The starting design is a 93-residue helical minibinder that lays its second and third helices against a phosphoribosyltransferase domain-containing protein.

Target sequence: MEKLIYTWEQQIDDTNLICEKIEADGFKPDVIVGISRGGLIPGVMISHKLNIPFKPVHASTRDFPHWENYLPKSNDSKVLIVDDICDSGETFERLSNYIKDNINHDCDVRFSALWWNNECDFEPHYYTRDLAKDSEPVWIFFPHENWWEGSIS

Starting binder sequence: HHNHEGETPEEVEERAEELLEKAEELIEEVEALPPDREADVLILVIQQQMSLVREYRDDPKALKHIADIFEDAINILENEKAQLEAEQAAAAQ

Here is the predicted structure of the unmutated complex.
């Protein structure tokens, strides 16, 4: 299985590109929601650059009840959900359904990822890199993981 | 992330305060090291989490979730600090 090293510089540059895509699209979220842990860094960076409030969540279904405290309930609410990888789309799809079914049916919920597995059925609105991860399996090593210690080579 | 099942509201609040103190010390220690772009981004993440802890101090369910994520972010910065310290020690030879 091929490994792919994703550097801090690449992640910073890609997150800046995500912000540019959001601005070019004219989408102005009321809140940035980062899925812990992979979405924390790009989510806070987007929040800081665009001056939009940030809220973190775990992807665990057990933790969903706290979401009603985070998300605006107005009919015009706009939410950006951020993760590092959209692999199967299951987490994004589950969150979209939860928000629309239980909090605000009219909420404009959009999704951002640094990496998109282009073989999954779910396509995030904003992404910078993509790969055919099912057909050509690859391990993406993110900069804050243990890959830099050399034990993998 | 750590398993904190069964925490009382008081235990959640106490853990959150301990994490705030730990984060403040960790940021100071990292800022005493040579400048590093990755560390600067991680400090920004930590500072955002500190703000959330203070905002939700009176909501024990939200605070528990926030504290769990905050602890994860602290662990990431601790790992980065250890790497920066190793790089500084190697450069001092």
């Amino acid at each position: 299985m091929e490994k792919l090293i994703y550097t801090w510089e690449q992640q910073i540059d890609d997150t800046n590109l995500i912000c540019e895509k959001i601005e070019a699209d004219g989408f102005k979220p009321d809140v940035i929601v980062g899925i812990s842990r992979g979405g924390l860094i790009p989510g806070v960076m987007i929040s800081h650059k665009l001056n939009i409030p940030f809220k973190p969540v775990h992807a665990s279904t057990r933790d969903f009840p706290h979401w009603e405290n985070y998300l605006p309930k107005s009919n015009d609410s706009k939410v950006l959900i951020v993760d590092d990888i959209c692999d199967s789309g299951e987490t994004f799809e589950r969150l979209s359904n939860y928000i629309k079914d239980n909090i605000n049916h009219d909420c404009d919920v959009r999704f951002s990822a640094l990496w998109w597995n282009n073989e999954c059925d779910f396509e995030p609105h904003y992404y910078t890199r993509d790969l055919a991860k099912d057909s050509e399996p690859v391990w993406i090593f993110f900069p804050h993981e243990n890959w830099w210690e050399g034990s993998i080579s | 992330h750590h398993n904190h099942e069964g925490e009382t509201p008081e235990e959640v609040e106490e853990r959150a305060e301990e994490l705030l103190e730990k984060a403040e010390e960790l940021i100071e220690e990292v800022e005493a090291l040579p400048p590093d772009r990755e560390a600067d981004v991680l400090i920004l993440v930590i500072q955002q989490q500190m703000s959330l802890v203070r905002e939700y101090r009176d909501d024990p369910k939200a605070l528990k979730h926030i504290a769990d994520i905050f602890e994860d972010a602290i662990n990431i910065l601790e790992n980065e600090k250890a790497q920066l310290e190793a790089e500084q020690a190697a450069a001092a030879q």

The binder's second helix covers a largely nonpolar stretch of the target that includes Trp8, Ile12, Ile41, Val44 and Phe54. Its third helix lies across the target strand running from Pro56 to His58 and reaches the target's Arg37, Tyr70 and His144. All structures and outcomes described here are computational predictions, and none has been tested by experiment. Each variant makes one mutation in the binder and is compared with the best design so far.

## V45F

What happens when Val45, in the binder's second helix, becomes phenylalanine?

The result is a large predicted loss, and valine stays. Val45 nestles against the target's Ile41 and Val44, whereas the phenylalanine variant cannot be placed reliably on the target. A likely reason is that the helices meet too closely here to admit an aromatic ring, however hydrophobic it is.

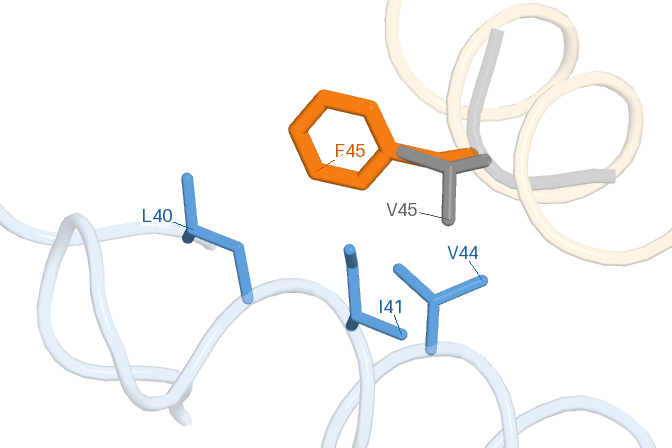
V45F is shown beside target Leu40, Ile41 and Val44, with the old side chain in gray, the new one in orange and the target's residues in blue. Each close-up shows one of several predicted models, with close polar atoms joined by dashes; the text goes by what most predictions agree on, which may be fewer bonds.

## N75E

How does the design respond to glutamate in place of Asn75, in the third helix?

Computed binding goes up, and N75E is carried forward. The asparagine has no consistent partner on the target, while the glutamate just reaches target Arg37. The contact is marginal, but a negative charge near a positive one may help even without a settled salt bridge.

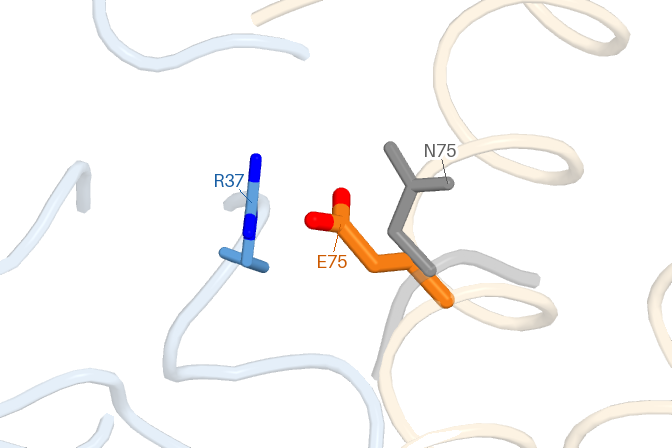
N75E is shown with target Arg37.

## I66L

Does it matter if Ile66, also in the third helix, is exchanged for its isomer leucine?

It does: the modelled interface improves, and the mutation is kept. Isoleucine rests against target Tyr70, and leucine meets both Tyr70 and Pro56. The added contact could contribute, but so could the removal of a branch next to the backbone, since leucine generally fits a helix more comfortably than isoleucine.

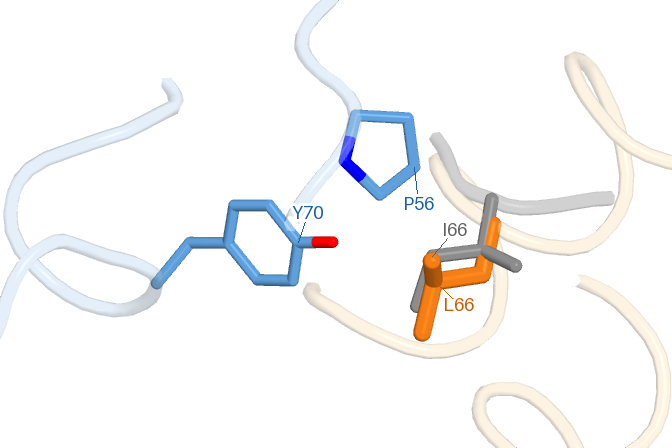
I66L is shown with target Pro56 and Tyr70.

## R37I

What follows from replacing the binder's own Arg37, in the second helix, with isoleucine?

This variant is predicted to bind far more weakly, so the arginine remains. In the best design so far, it lies against target Ile12 and forms a salt bridge with target Asp13. With isoleucine, no dependable arrangement of the complex emerges. Arginine offers both a long carbon chain and a charged tip, and a short nonpolar residue probably cannot stand in for that combination.

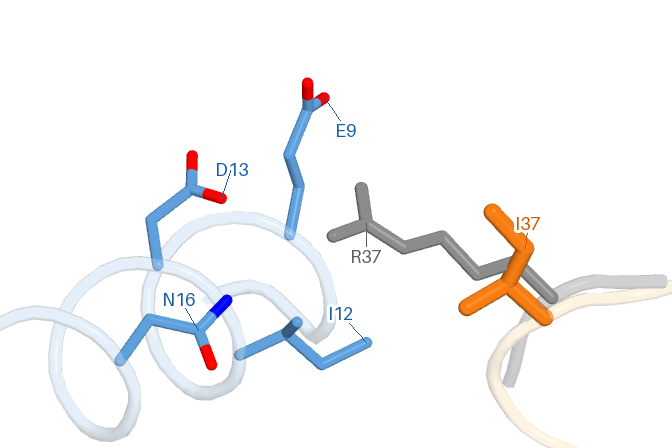
R37I is laid onto the earlier design's pose, near target Glu9, Ile12, Asp13 and Asn16.

## Q48A

What is the effect of trimming Gln48, in the second helix, to alanine?

Computed binding drops sharply, and the mutation is set aside. Although polar at its tip, Gln48 fits against the target's Val44 and Phe54. Without it, the binder's position becomes uncertain, which suggests that a methyl group is too small to fill the space between the proteins.

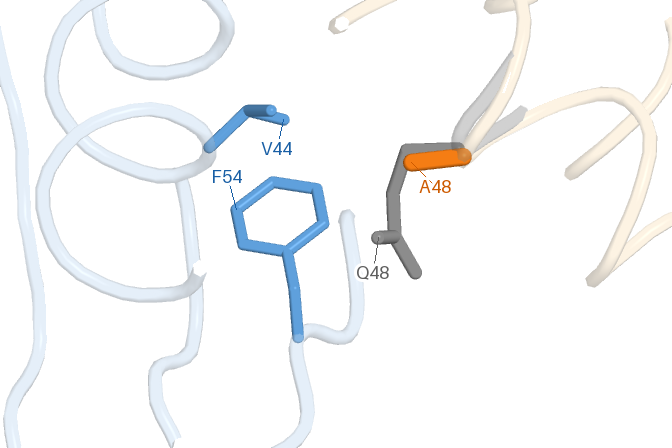
Q48A is overlaid on the earlier design's pose, with target Val44 and Phe54.

## Q49M

How does methionine fare in place of the neighboring Gln49?

The modelled interface deteriorates, and glutamine is retained. Gln49 only grazes target Val44, Phe54 and Pro56, while methionine settles against Pro56. That firmer contact does not explain the loss, but it does show that added nonpolar contact need not make a better design.

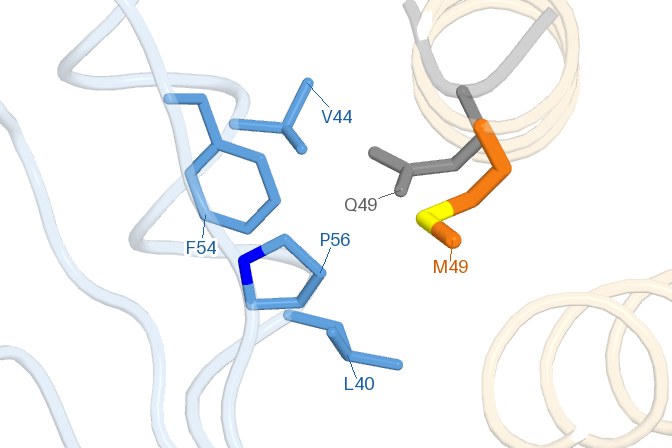
Q49M is shown among target Leu40, Val44, Phe54 and Pro56.

## I69L

What does an isoleucine-to-leucine exchange do at position 69, in the third helix?

Here it is computed to be strongly unfavorable, and Ile69 stays. Isoleucine sits among the target's Ser36, Leu40, Pro56, Val57 and His58, of which leucine keeps only Pro56 and His58. The binder also shifts, so that its Tyr56 loses a hydrogen bond to target Lys55 and its Ile76 leaves target His144. The particular shape of isoleucine appears to seat the binder at this site.

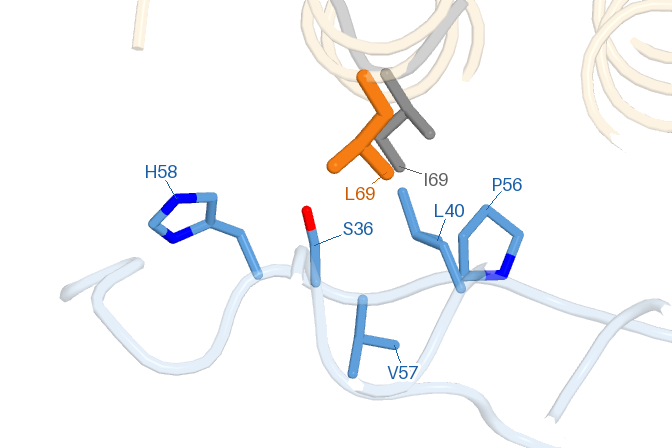
I69L is shown with target Ser36, Leu40, Pro56, Val57 and His58.

## L52N

What if Leu52, in the second helix, gives way to a polar asparagine?

The variant is predicted to bind more tightly and becomes the best design so far. Leucine leans on target Pro56, whereas asparagine forms a hydrogen bond with the backbone of target Phe54. A salt bridge also appears between binder Glu55 and target Lys55. An exposed strand backbone is a natural partner for an amide, and these polar interactions plausibly outweigh the nonpolar contact given up.

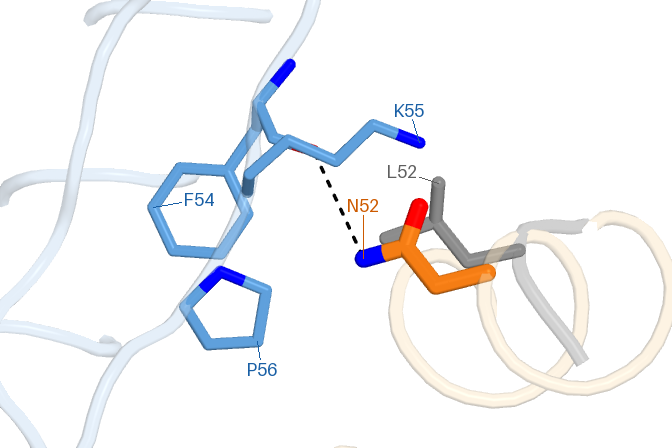
L52N is shown alongside target Phe54, Lys55 and Pro56.

## L42K

What comes of putting lysine in place of Leu42, in the second helix?

The modelled interface deteriorates severely, and leucine keeps its place. Leu42 is tucked against target Trp8 and Ile41, while the lysine variant finds no well-defined way to sit on the target. The probable cause is the cost of burying a charge against these nonpolar side chains.

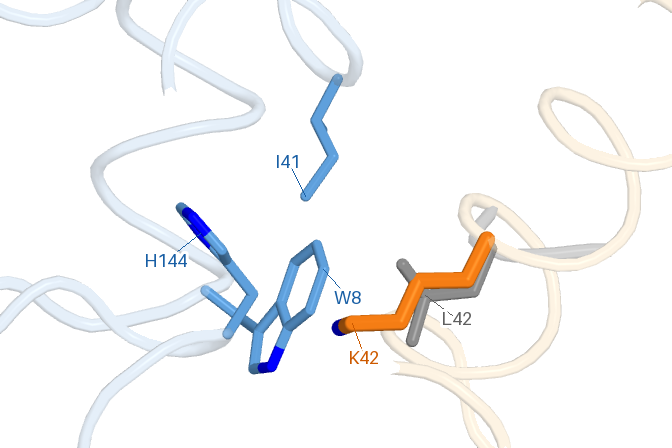
L42K is superimposed on the earlier design's pose, with target Trp8, Ile41 and His144.

## A39I

Does enlarging Ala39, in the second helix, to isoleucine make a difference?

Computed binding is essentially unchanged, and the mutation is not adopted. Neither side chain makes lasting contact with the target, so the extra bulk presumably has nothing to engage. A salt bridge between binder Arg37 and target Asp13 appears in this variant, without an overall benefit.

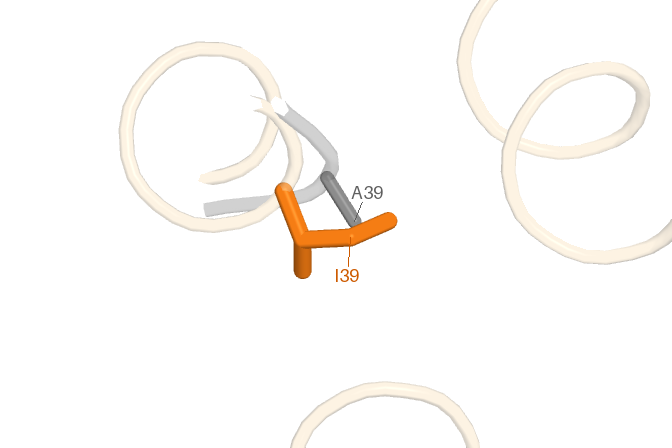
A39I is shown with no target residue close enough to be drawn.

## E38G

What happens when Glu38, in the second helix, is reduced to glycine?

There is a predicted gain, and E38G joins the design. Glutamate lies against target Trp8, which glycine only brushes, and binder Glu80 gains a hydrogen bond to that same tryptophan. Glycine usually destabilizes a helix, but removing the side chain may let Trp8 pair with Glu80, or may ease repulsion from nearby acidic target residues.

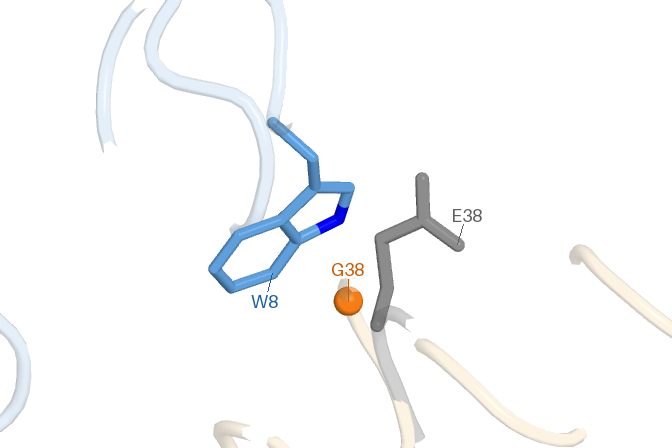
E38G is shown next to target Trp8.

## Y56M

How does methionine compare with Tyr56, toward the end of the second helix?

The two are predicted to bind about equally well, so tyrosine stays. Each rests against target Tyr70. This contact seems to be served as well by a flexible nonpolar chain as by an aromatic ring.

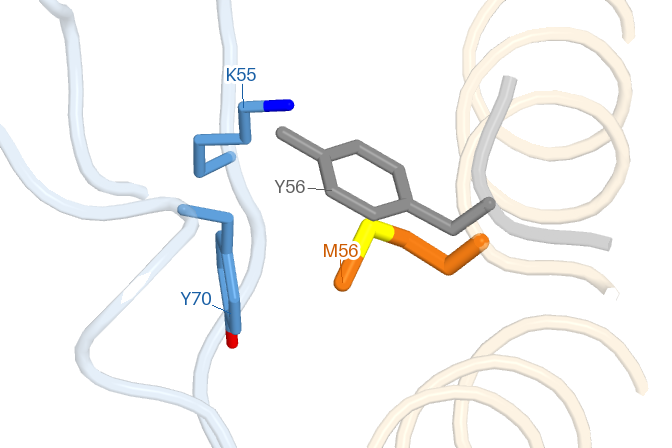
Y56M is shown with target Lys55 and Tyr70.

## L66A

What does shortening Leu66, in the third helix, to alanine do?

Computed binding holds roughly level, and leucine is retained. Alanine gives up the contacts with target Pro56 and Tyr70. Meanwhile, binder Gln48 gains a hydrogen bond to target His48 and binder Asn52 meets target Pro56, which may compensate. Since alanine does about as well as leucine, the earlier gain from I66L may owe more to removing isoleucine than to reaching Pro56.

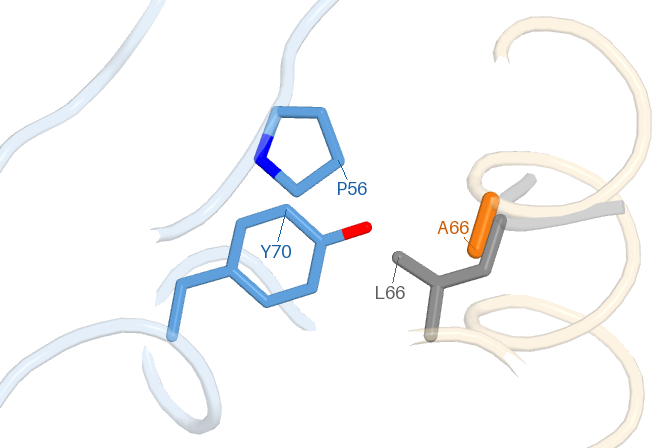
L66A is shown beside target Pro56 and Tyr70.

## N79I

What results when Asn79, in the third helix, becomes isoleucine?

The mutation is computed to be about neutral and is left out. Asparagine lies against target Trp147, while isoleucine has no persistent target contact. Losing this peripheral interaction costs little, so it probably contributes little.

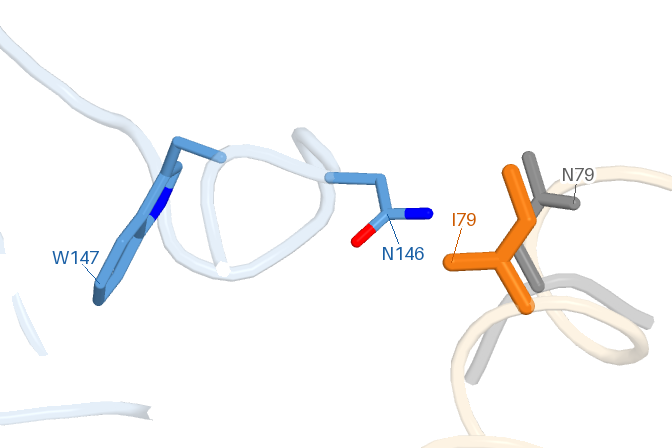
N79I is shown near target Asn146 and Trp147.

## D72E

How does lengthening Asp72, in the third helix, to glutamate affect the design?

There is no clear predicted gain or loss, and aspartate remains. Asp72 sits against target Arg37 and forms a salt bridge with it. Glutamate still touches that arginine, but trades the salt bridge for hydrogen bonds to target Ser36 and His58. The two polar arrangements appear to be of similar worth.

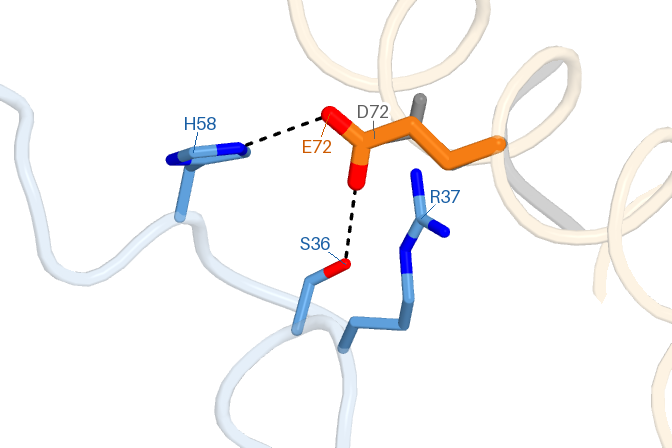
D72E is shown with target Ser36, Arg37 and His58.

## What this target wants from a binder

The best design overall carries E38G, L52N, I66L and N75E, and is predicted to bind much more tightly than the starting design, with a confidently modelled interface.

Final binder sequence: HHNHEGETPEEVEERAEELLEKAEELIEEVEALPPDRGADVLILVIQQQMSNVREYRDDPKALKHLADIFEDAIEILENEKAQLEAEQAAAAQ

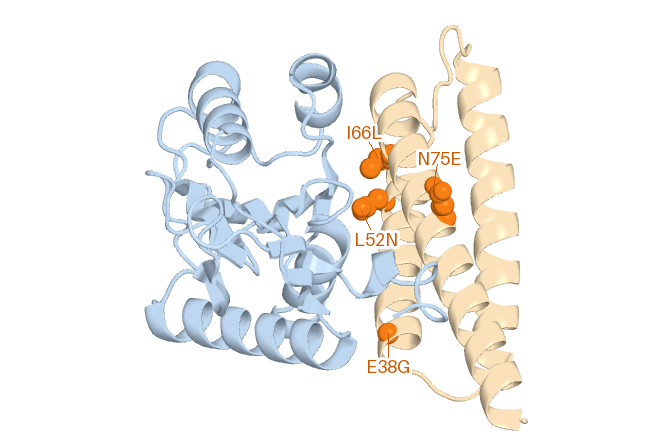
The whole final complex is shown with the target in pale blue, the binder in pale orange and the side chains that differ from the start as orange spheres.

The predictions favor a closely fitted core, carried by binder positions 37, 42, 45 and 48 in the second helix and 69 in the third. Position 37 suits a long, positive side chain beside the target's acidic residues. Position 42 calls for a nonpolar residue, 45 for a compact one, and 48 for enough length to reach target Val44 and Phe54. At 69, isoleucine is strongly preferred even to its isomer.

Around that core, the predictions favor an amide at binder position 52 to meet the target's strand backbone, an acid at 75 near target Arg37, glycine over glutamate at 38, and leucine over isoleucine at 66, where alanine also serves. Positions 39, 56, 72 and 79 tolerate the alternatives tried. The changes to avoid, by these predictions, are a short nonpolar residue at 37, a charge at 42, a bulky ring at 45, truncation at 48, methionine at 49 and leucine at 69.